# Shaping an antibody Fv against a GGDEF domain

The target was a GGDEF domain-containing protein from Bacillus sp. AFS040349.

Target sequence: MKMRKSKVRSMEMALMYLDIDSFKQVNDTFGHAGGDAILIEFSRRIQNSIRNKDIVCRLSGDEFVIIVSIPSDEEVVQKIASQIQVELKQPILFEHHQIRITASIGISIYNDVELTSEELIKRADNALYEVKENGKNDVTFWCDSFVNK

Starting Fv, numbered sequentially along each chain: VH: EVQLQESGPSLVKPSQTLSLTCSVTGDSISRGSWSWIRKFPGNKLEYMGYINSQGYAEYHPSLKSRISITRDTSKNQYYLQLNSVTTEDTATYYCASGSGSVWGAGTTVTVSS VL: DIVLTQSPATLSVTPGDSVSLSCRASQSVNKFLHWYQQKSHESPRLLIKYTNTRFSGIPSRFSGSGSGTDFTLSINSVETEDFGMYFCQQIYDVPYTFGGGTKLEIK

Here is the predicted structure of the unmutated complex.
């Protein structure tokens, strides 16, 4: 997941960190089979919300990352995030249950040539933490005010 | 208010290089992305490529071997260079903001012997 | 390349009519499709972003719908200033291709 330092200087991108809200409760209620069904469907809905060259990876458990190249339309990151939230309004079917989940999304933008890949990742993670602290089921971009909380 | 204006030659001979300038006012070209699009006779539009806020450019794959998009942030201008032109490069050339929200007036370039 | 096929090529209407313009993609572009208007002797004008988001200043009579491969621009009660060319553009994958256009003309 780490970017080469010199190549990143000439290229804009965004990192989106996503957590499935209350995923432990899904496992507790529906077992690991239910949790796995949620992960598969969540990944599929992310894939339906991104562009061909955007990359989605599962990091662990209920955590996902999206790498977004920002070529000509800087609004694409916001559109992807909002489309994911729209997709999640539809329940996920597992056996005889309609399971409703939400996701928390933190976003960092690479727009500074001195920004390391480690700091870009830390910023996305900090933004995600802020969403979870402020009630989950939301999207936010990292900003300087998140640094010392 | 953001405004874009194309400038350059209206006639270019085959095999030469087409060079166009887009002058931008009301915003800094070091913010956002900036595009070149052309419209052929017969109303066909082609997205040629863009340059982003960091100076990185990406091009239409079919043009990649002969196109260059560059900028001069001190002049608030960005440029199109298209090498080895043929009569099939005859078109109206537009510069536009990366979102497509603002377009220049367009400049018609004819490639002819 | 993703091919966008617009239909009809020409649509003749009387002011006040409501119309739908079609754009079909050769493969799914999810929701990454824009609509533009271009009047004679003018530059293209962005109407709709991302399938259904009306751009700032665009009259509410314009709306967009669709997803995947099938997209529609609707104009409710066409006004005389609406005549001209309409183009779709996909921004899903490079090259960001345009459709061939639909000419909206007065009957």
């Amino acid at each position: 997941m780490k970017m080469r330092k010199s190549k990143v200087r000439s290229m804009e991108m965004a990192l989106m960190y996503l957590d499935i809200d209350s995923f432990k409760q899904v496992n507790d209620t529906f077992g690991h089979a239910g949790g796995d069904a949620i992960l598969i469907e969540f990944s599929r809905r992310i894939q339906n919300s991104i562009r061909n060259k955007d990359i989605v990876c599962r990091l662990s458990g209920d955590e996902f990352v999206i790498i977004v190249s920002i070529p000509s339309d800087e609004e694409v990151v916001q559109k992807i995030a909002s489309q994911i939230q729209v997709e999640l309004k539809q329940p996920i079917l597992f056996e005889h249950h309609q399971i409703r989940i939400t996701a928390s999304i933190g976003i960092s933008i690479y727009n500074d040539v001195e920004l390391t890949s480690e700091e870009l990742i830390k910023r996305a993670d900090n933004a995600l933490y802020e969403v979870k602290e402020n009630g989950k089921n939301d999207v936010t971009f990292w900003c300087d005010s998140f640094v010392n909380k | 208010e953001v405004q874009l204006q194309e400038s350059g030659p209206s006639l270019v001979k085959p095999s030469q290089t087409l060079s166009l300038t887009c002058s931008v006012t009301g915003d800094s070209i070091s913010r956002g992305s900036w595009s070149w699009i052309r419209k052929f006779p017969g109303n066909k539009l082609e997205y040629m490529g863009y340059i982003n806020s960091q100076g990185y450019a990406e091009y239409h794959p079919s043009l990649k071997s002969r196109i260059s998009i560059t900028r001069d942030t001190s002049k608030n201008q960005y440029y199109l260079q298209l090498n080895s032109v043929t009569t099939e490069d005859t078109a109206t050339y537009y510069c536009a903001s990366g979102s497509g929200s603002v377009w220049g007036a367009g400049t018609t370039v004819t490639v002819s012997s | 390349d993703i091919v966008l096929t617009q239909s009809p090529a020409t649509l003749s209407v009387t002011p006040g009519d409501s119309v739908s313009l079609s754009c079909r993609a050769s493969q799914s572009v999810n929701k990454f499709l824009h609509w533009y208007q271009q009047k004679s002797h003018e530059s293209p004008r962005l109407l709709i972003k991302y399938t259904n988001t009306r751009f700032s200043g665009i009259p509410s009579r314009f709306s967009g719908s669709g997803s995947g491969t099938d997209f529609t621009l609707s104009i409710n009660s066409v006004e005389t200033e609406d005549f001209g060319m309409y183009f779709c553009q996909q921004i899903y994958d490079v090259p960001y291709t345009f459709g061939g256009g639909t000419k909206l003309e007065i009957k």

All structures and binding effects were predicted rather than measured, and could be mistaken.

## CDR-L1 and the target helices

The predicted affinity conferred by VH G98V with VL K31F exceeded that of the starting design, and this variant became the incumbent. In CDR-L1, K31 had leaned only on target Q83, whereas F31 lay across S49, K79, I80 and Q83 in a shifted pose. VH V98, in CDR-H3, made no steady contact. An aromatic ring covering this helical surface was the likelier source of the gain, although the mutations were not separated.

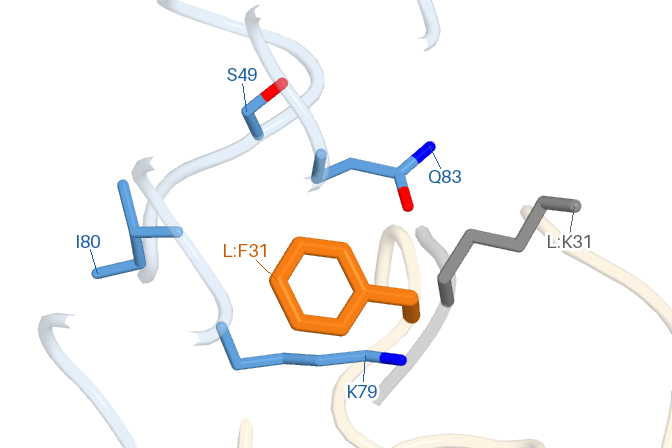
VL K31F beside target S49, K79, I80 and Q83, with the old side chain gray, the new one orange and target residues blue. Only one of the repeated predictions is pictured each time, with dashes for its possible hydrogen bonds; a bond that most other predictions lack is treated as absent in the text.

VL N30K/Y92D left the Fv an equally good binder in the prediction, and the incumbent stayed. N30 had hydrogen-bonded to the backbone of target Q47, N48 and I50; K30 kept the bond to I50. In CDR-L3, D92 preserved the tyrosine's contacts with target R51 and N52 and added a backbone-directed hydrogen bond, suggesting that the ring was dispensable.

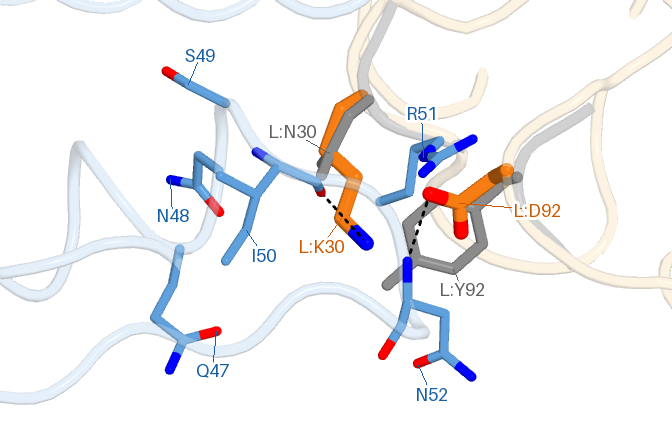
VL N30K/Y92D beside target Q47 through N52.

For predicted binding, VH S33A with VL N30S/F31L/Y92A was detrimental, and it was discarded. VH A33 met target P71, but the VL side chains all shrank. S30 bonded only to the backbone of target N48, L31 lost S49 and I80, and A92 lost its hold on N52. These combined losses probably loosened the light chain's grip.

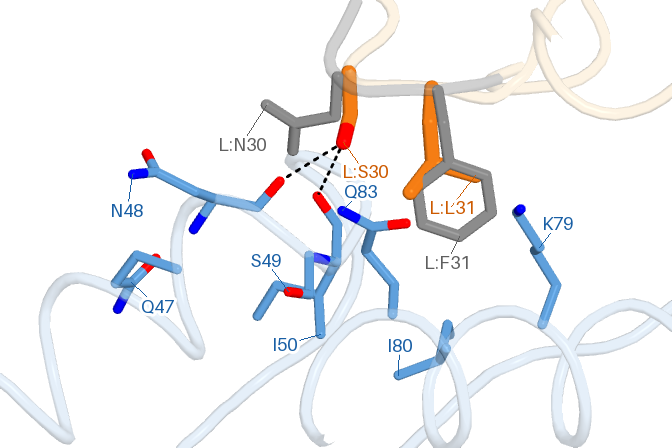
VL F31L/N30S beside target Q47 through I50, K79, I80 and Q83.

When introduced into the incumbent, VH S53R with VL N30T impaired predicted binding and was dropped. In CDR-H2, R53 formed a salt bridge with target E12 where serine had only grazed S10. VL T30, however, gave up the asparagine's hydrogen bonds. A short, branched side chain apparently could not reach the target backbone at the helix end.

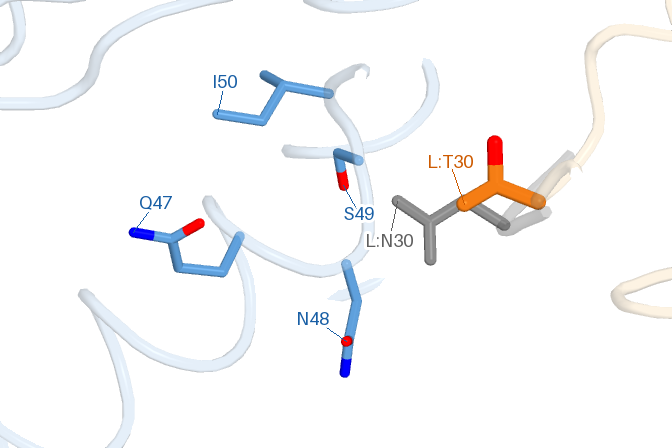
VL N30T beside target Q47, N48, S49 and I50.

## Aromatic residues around CDR-L2 and CDR-L3

The variant carrying VH R31K/Y50D and VL F32W/Y50R was built from the incumbent. It was predicted to be a far weaker binder and was rejected. The VH positions had contributed little contact, but VL F32 had rested against target S49, I50, R51 and I80, and VL Y50 against E75, V76 and K79. Arginine near target K79 might have been repelled, but no reliable complex emerged to show which mutation was responsible.

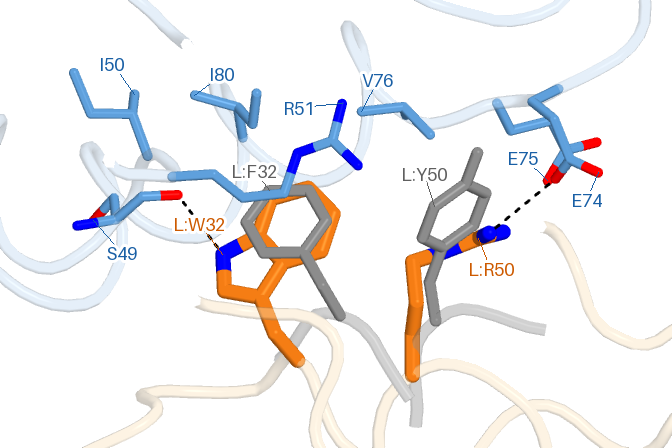
VL F32W/Y50R beside target S49, I50, R51, E74, E75, V76 and I80.

In the VL N52I/Y92L variant, the predicted bond with the target was much weaker than in the incumbent, which was retained. VL N52 had hydrogen-bonded to target K79, and VL Y92 had engaged target R51 and N52. Aliphatic side chains plausibly suited these polar partners poorly, although the variant's placement was too uncertain to tell.

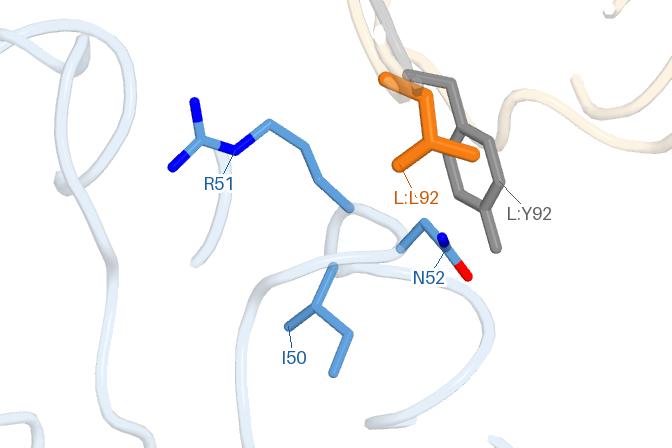
VL Y92L, laid onto the earlier design's pose, beside target I50, R51 and N52.

## The VH loops and the surface around target E12

The predicted affinity conferred by VH D27E/G32F trailed that of the incumbent, so neither mutation was kept. Neither CDR-H1 position had touched the target steadily. E27 still did not, while F32 reached target V8 and S10 as the pose moved. The contacts did not explain the loss.

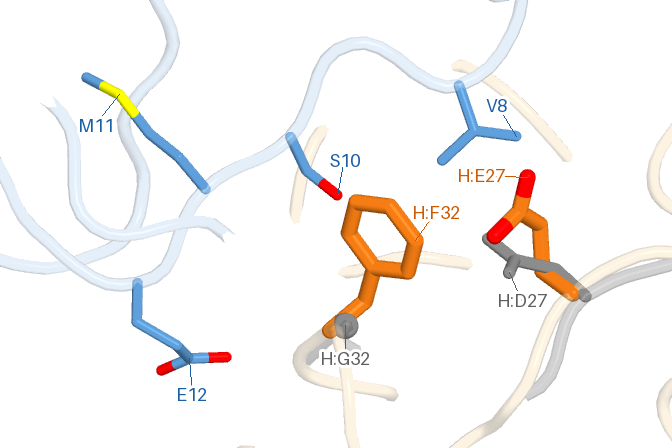
VH G32F/D27E near target V8, S10, M11 and E12, with the old binder laid onto the new pose.

VH Q54L with VL I91T left the Fv a stronger predicted binder, and it became the incumbent. In CDR-H2, Q54 had only brushed target E12; L54 settled against E12, Y110 and N111, and neighboring VH S53 regained a hydrogen bond to E12. VL position 91 remained at the fringe of target R51. Burial of leucine against the target tyrosine probably helped, though it was not tested alone.

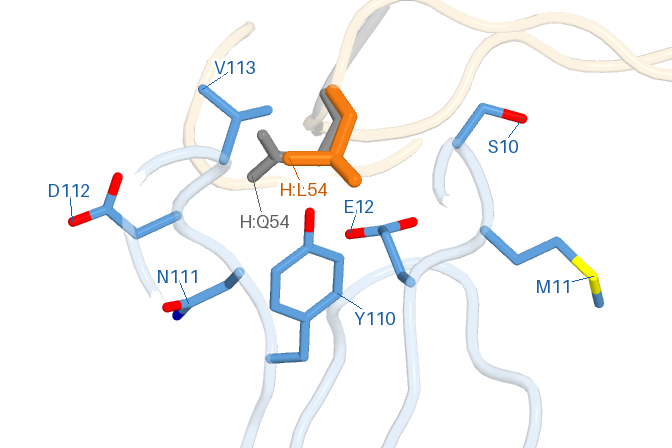
VH Q54L near target E12, Y110, N111 and their neighbors, with the old binder laid onto the new pose.

For predicted binding, VH L54F with VL Y50E was detrimental, and the incumbent stood. VH F54 extended the leucine's footprint to target M11, D112 and V113. VL E50 kept contact with target K79 but lost the tyrosine's contacts with E75 and V76. Repulsion from target E75, or a poorer fit of the larger VH side chain, could have outweighed the added surface.

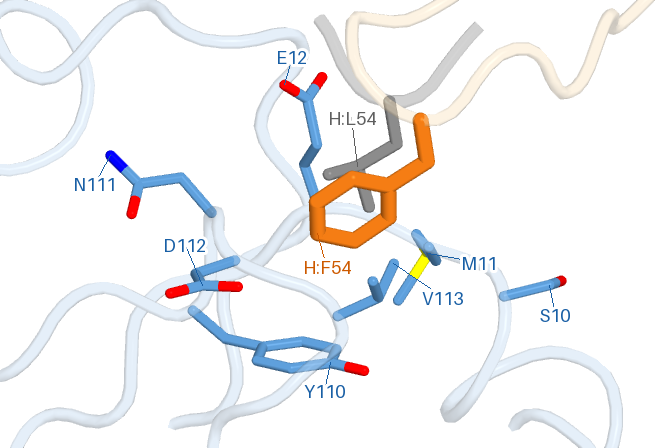
VH L54F beside target S10 through E12 and Y110 through V113.

## CDR-H3 and the flanking loops

When introduced into the incumbent, VH V98G with VL N30K had no clear effect on predicted binding and was not adopted. VH G98 traded the valine's contact with target P71 for a backbone hydrogen bond to S72. VL K30 bonded to the backbone of target Q47 and I50, largely reproducing the asparagine's role. The valine thus appeared inessential.

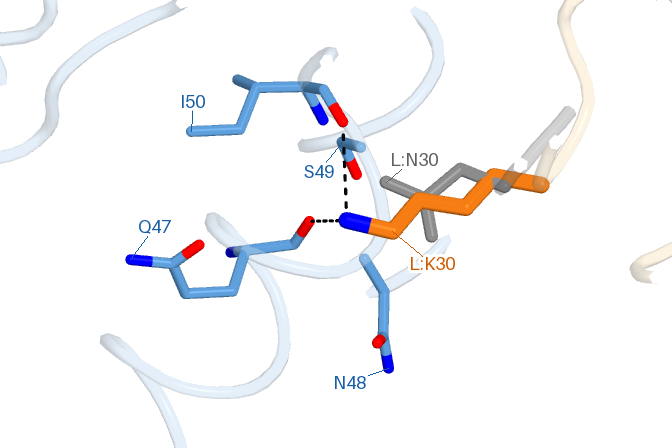
VL N30K beside target Q47, N48, S49 and I50.

The variant carrying VH R31S and VL Y50I was built from the incumbent. It was predicted to be neither stronger nor weaker and was set aside. VH position 31 stayed peripheral. VL I50 touched only target K79, releasing E75 and V76, while other contacts rearranged. Because glutamate had lost the same contacts in a variant that fared worse, charge may have mattered more here than the ring.

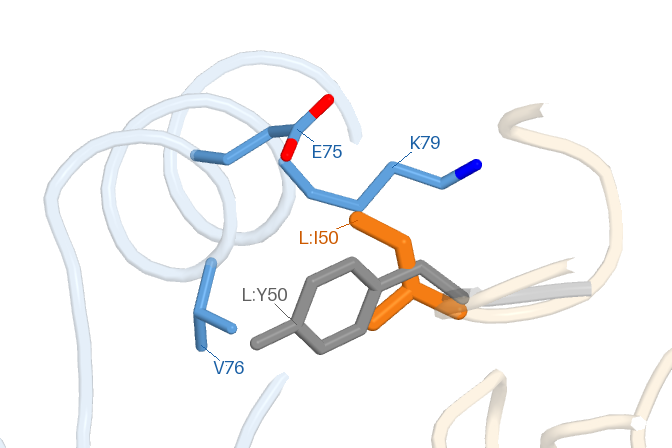
VL Y50I near target E75, V76 and K79, with the old binder laid onto the new pose.

In the variant combining VH Y56H/S99N with VL N30V/F31D, the predicted bond with the target was far weaker than in the incumbent, and it was rejected. VH H56 still touched target S10, and VH N99 gained a hydrogen bond to D73. VL V30 lost the hydrogen bonds to the target backbone, while VL D31 exchanged contact with S49 and Q83 for a salt bridge to K79. The new polar pairs apparently could not replace the CDR-L1 anchors.

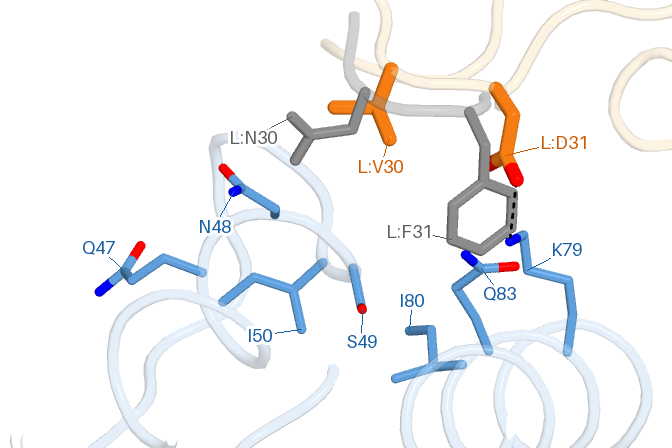
VL N30V/F31D beside target Q47 through I50, K79, I80 and Q83.

The predicted affinity conferred by VH L54F/S99W fell far below that of the incumbent, which remained in place. F54 reached target V113 but lost N111. In CDR-H3, serine had merely skimmed target D73, whereas W99 pressed against S10, P71, S72 and D73. The added bulk probably displaced the Fv: VL N30 lost its contacts with target Q47 and N48, and VH R31 approached the like-charged target R9.

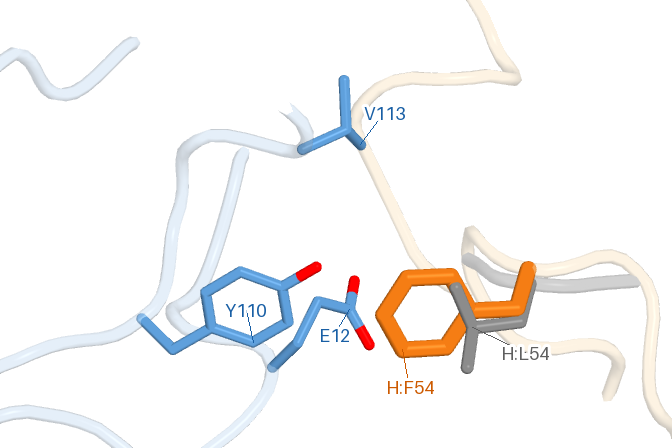
VH L54F near target E12, Y110 and V113, with the old binder laid onto the new pose.

## Polar contacts at target N52, K79 and E12

VL N30K/F32W/T53E/Y92N left the Fv a stronger predicted binder, and this variant became the incumbent. K30 retained hydrogen bonds to the backbone of target Q47 and I50. W32 exchanged target S49 for V76 while keeping I50, R51 and I80, so tryptophan alone was unlikely to have caused the earlier collapse. In CDR-L2, E53 turned a glancing contact with target K79 into a salt bridge. N92 replaced the tyrosine's packing with hydrogen bonds to both the backbone and side chain of target N52. No single mutation could be credited.

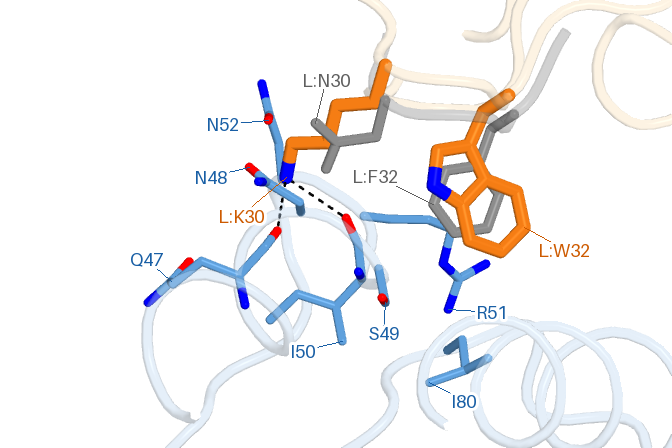
VL F32W/N30K beside target Q47 through N52 and I80.

For predicted binding, VH S53K with VL N92D was neutral, and the incumbent was kept. VH K53 converted the serine's hydrogen bond with target E12 into a salt bridge. VL D92 held the backbone of target N52 and touched R51, but lost the bond to the N52 side chain. As with arginine earlier, a positive charge at VH 53 came with no net gain.

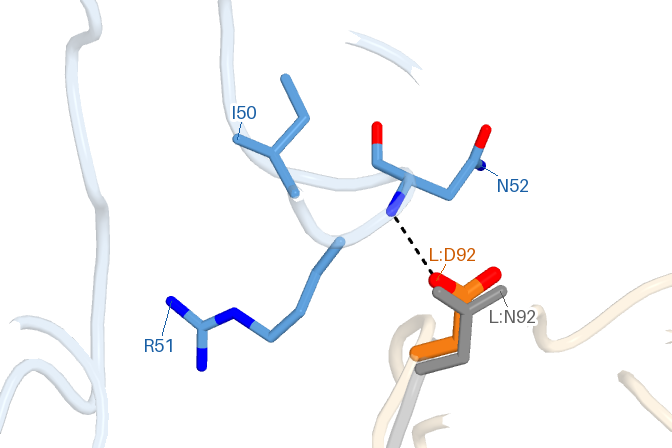
VL N92D beside target I50, R51 and N52.

## What the target favors

The best design carried VH Q54L/G98V and VL N30K/K31F/F32W/T53E/I91T/Y92N. It was predicted to bind far better than the starting Fv, with a confidently modelled interface.

Final sequence: VH: EVQLQESGPSLVKPSQTLSLTCSVTGDSISRGSWSWIRKFPGNKLEYMGYINSLGYAEYHPSLKSRISITRDTSKNQYYLQLNSVTTEDTATYYCASVSGSVWGAGTTVTVSS VL: DIVLTQSPATLSVTPGDSVSLSCRASQSVKFWLHWYQQKSHESPRLLIKYTNERFSGIPSRFSGSGSGTDFTLSINSVETEDFGMYFCQQTNDVPYTFGGGTKLEIK

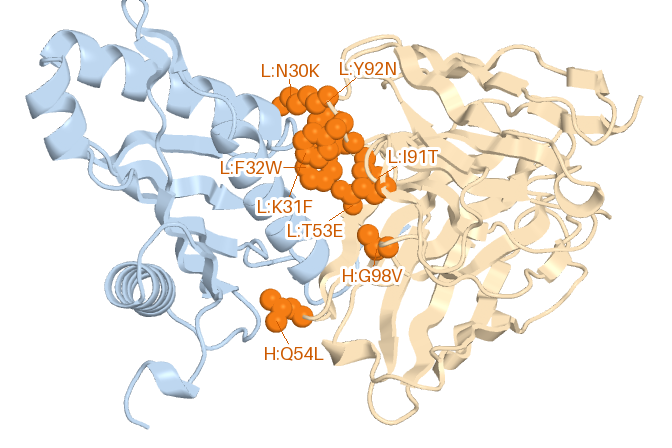
The whole final complex, with the target pale blue, the binder pale orange and side chains that differ from the start shown as orange spheres.

The predictions favored a light chain anchored by aromatic residues at VL 31 and 32, covering target S49 through R51, V76, I80 and Q83. Around them, they favored asparagine or lysine at VL 30 to bond to the target backbone, glutamate at VL 53 opposite target K79, and asparagine or aspartate at VL 92 facing target N52. VL 50 tolerated tyrosine or isoleucine. On the heavy chain, they favored leucine at VH 54 against target Y110, with serine at VH 53 sufficient for target E12.

The changes to avoid, each seen only in combination, were serine, threonine or valine at VL 30, leucine or aspartate at VL 31, charge at VL 50, aliphatic residues at VL 92, phenylalanine at VH 32 or 54, and larger side chains at VH 99. New contacts were generally not favored when they came at the expense of the CDR-L1 anchors.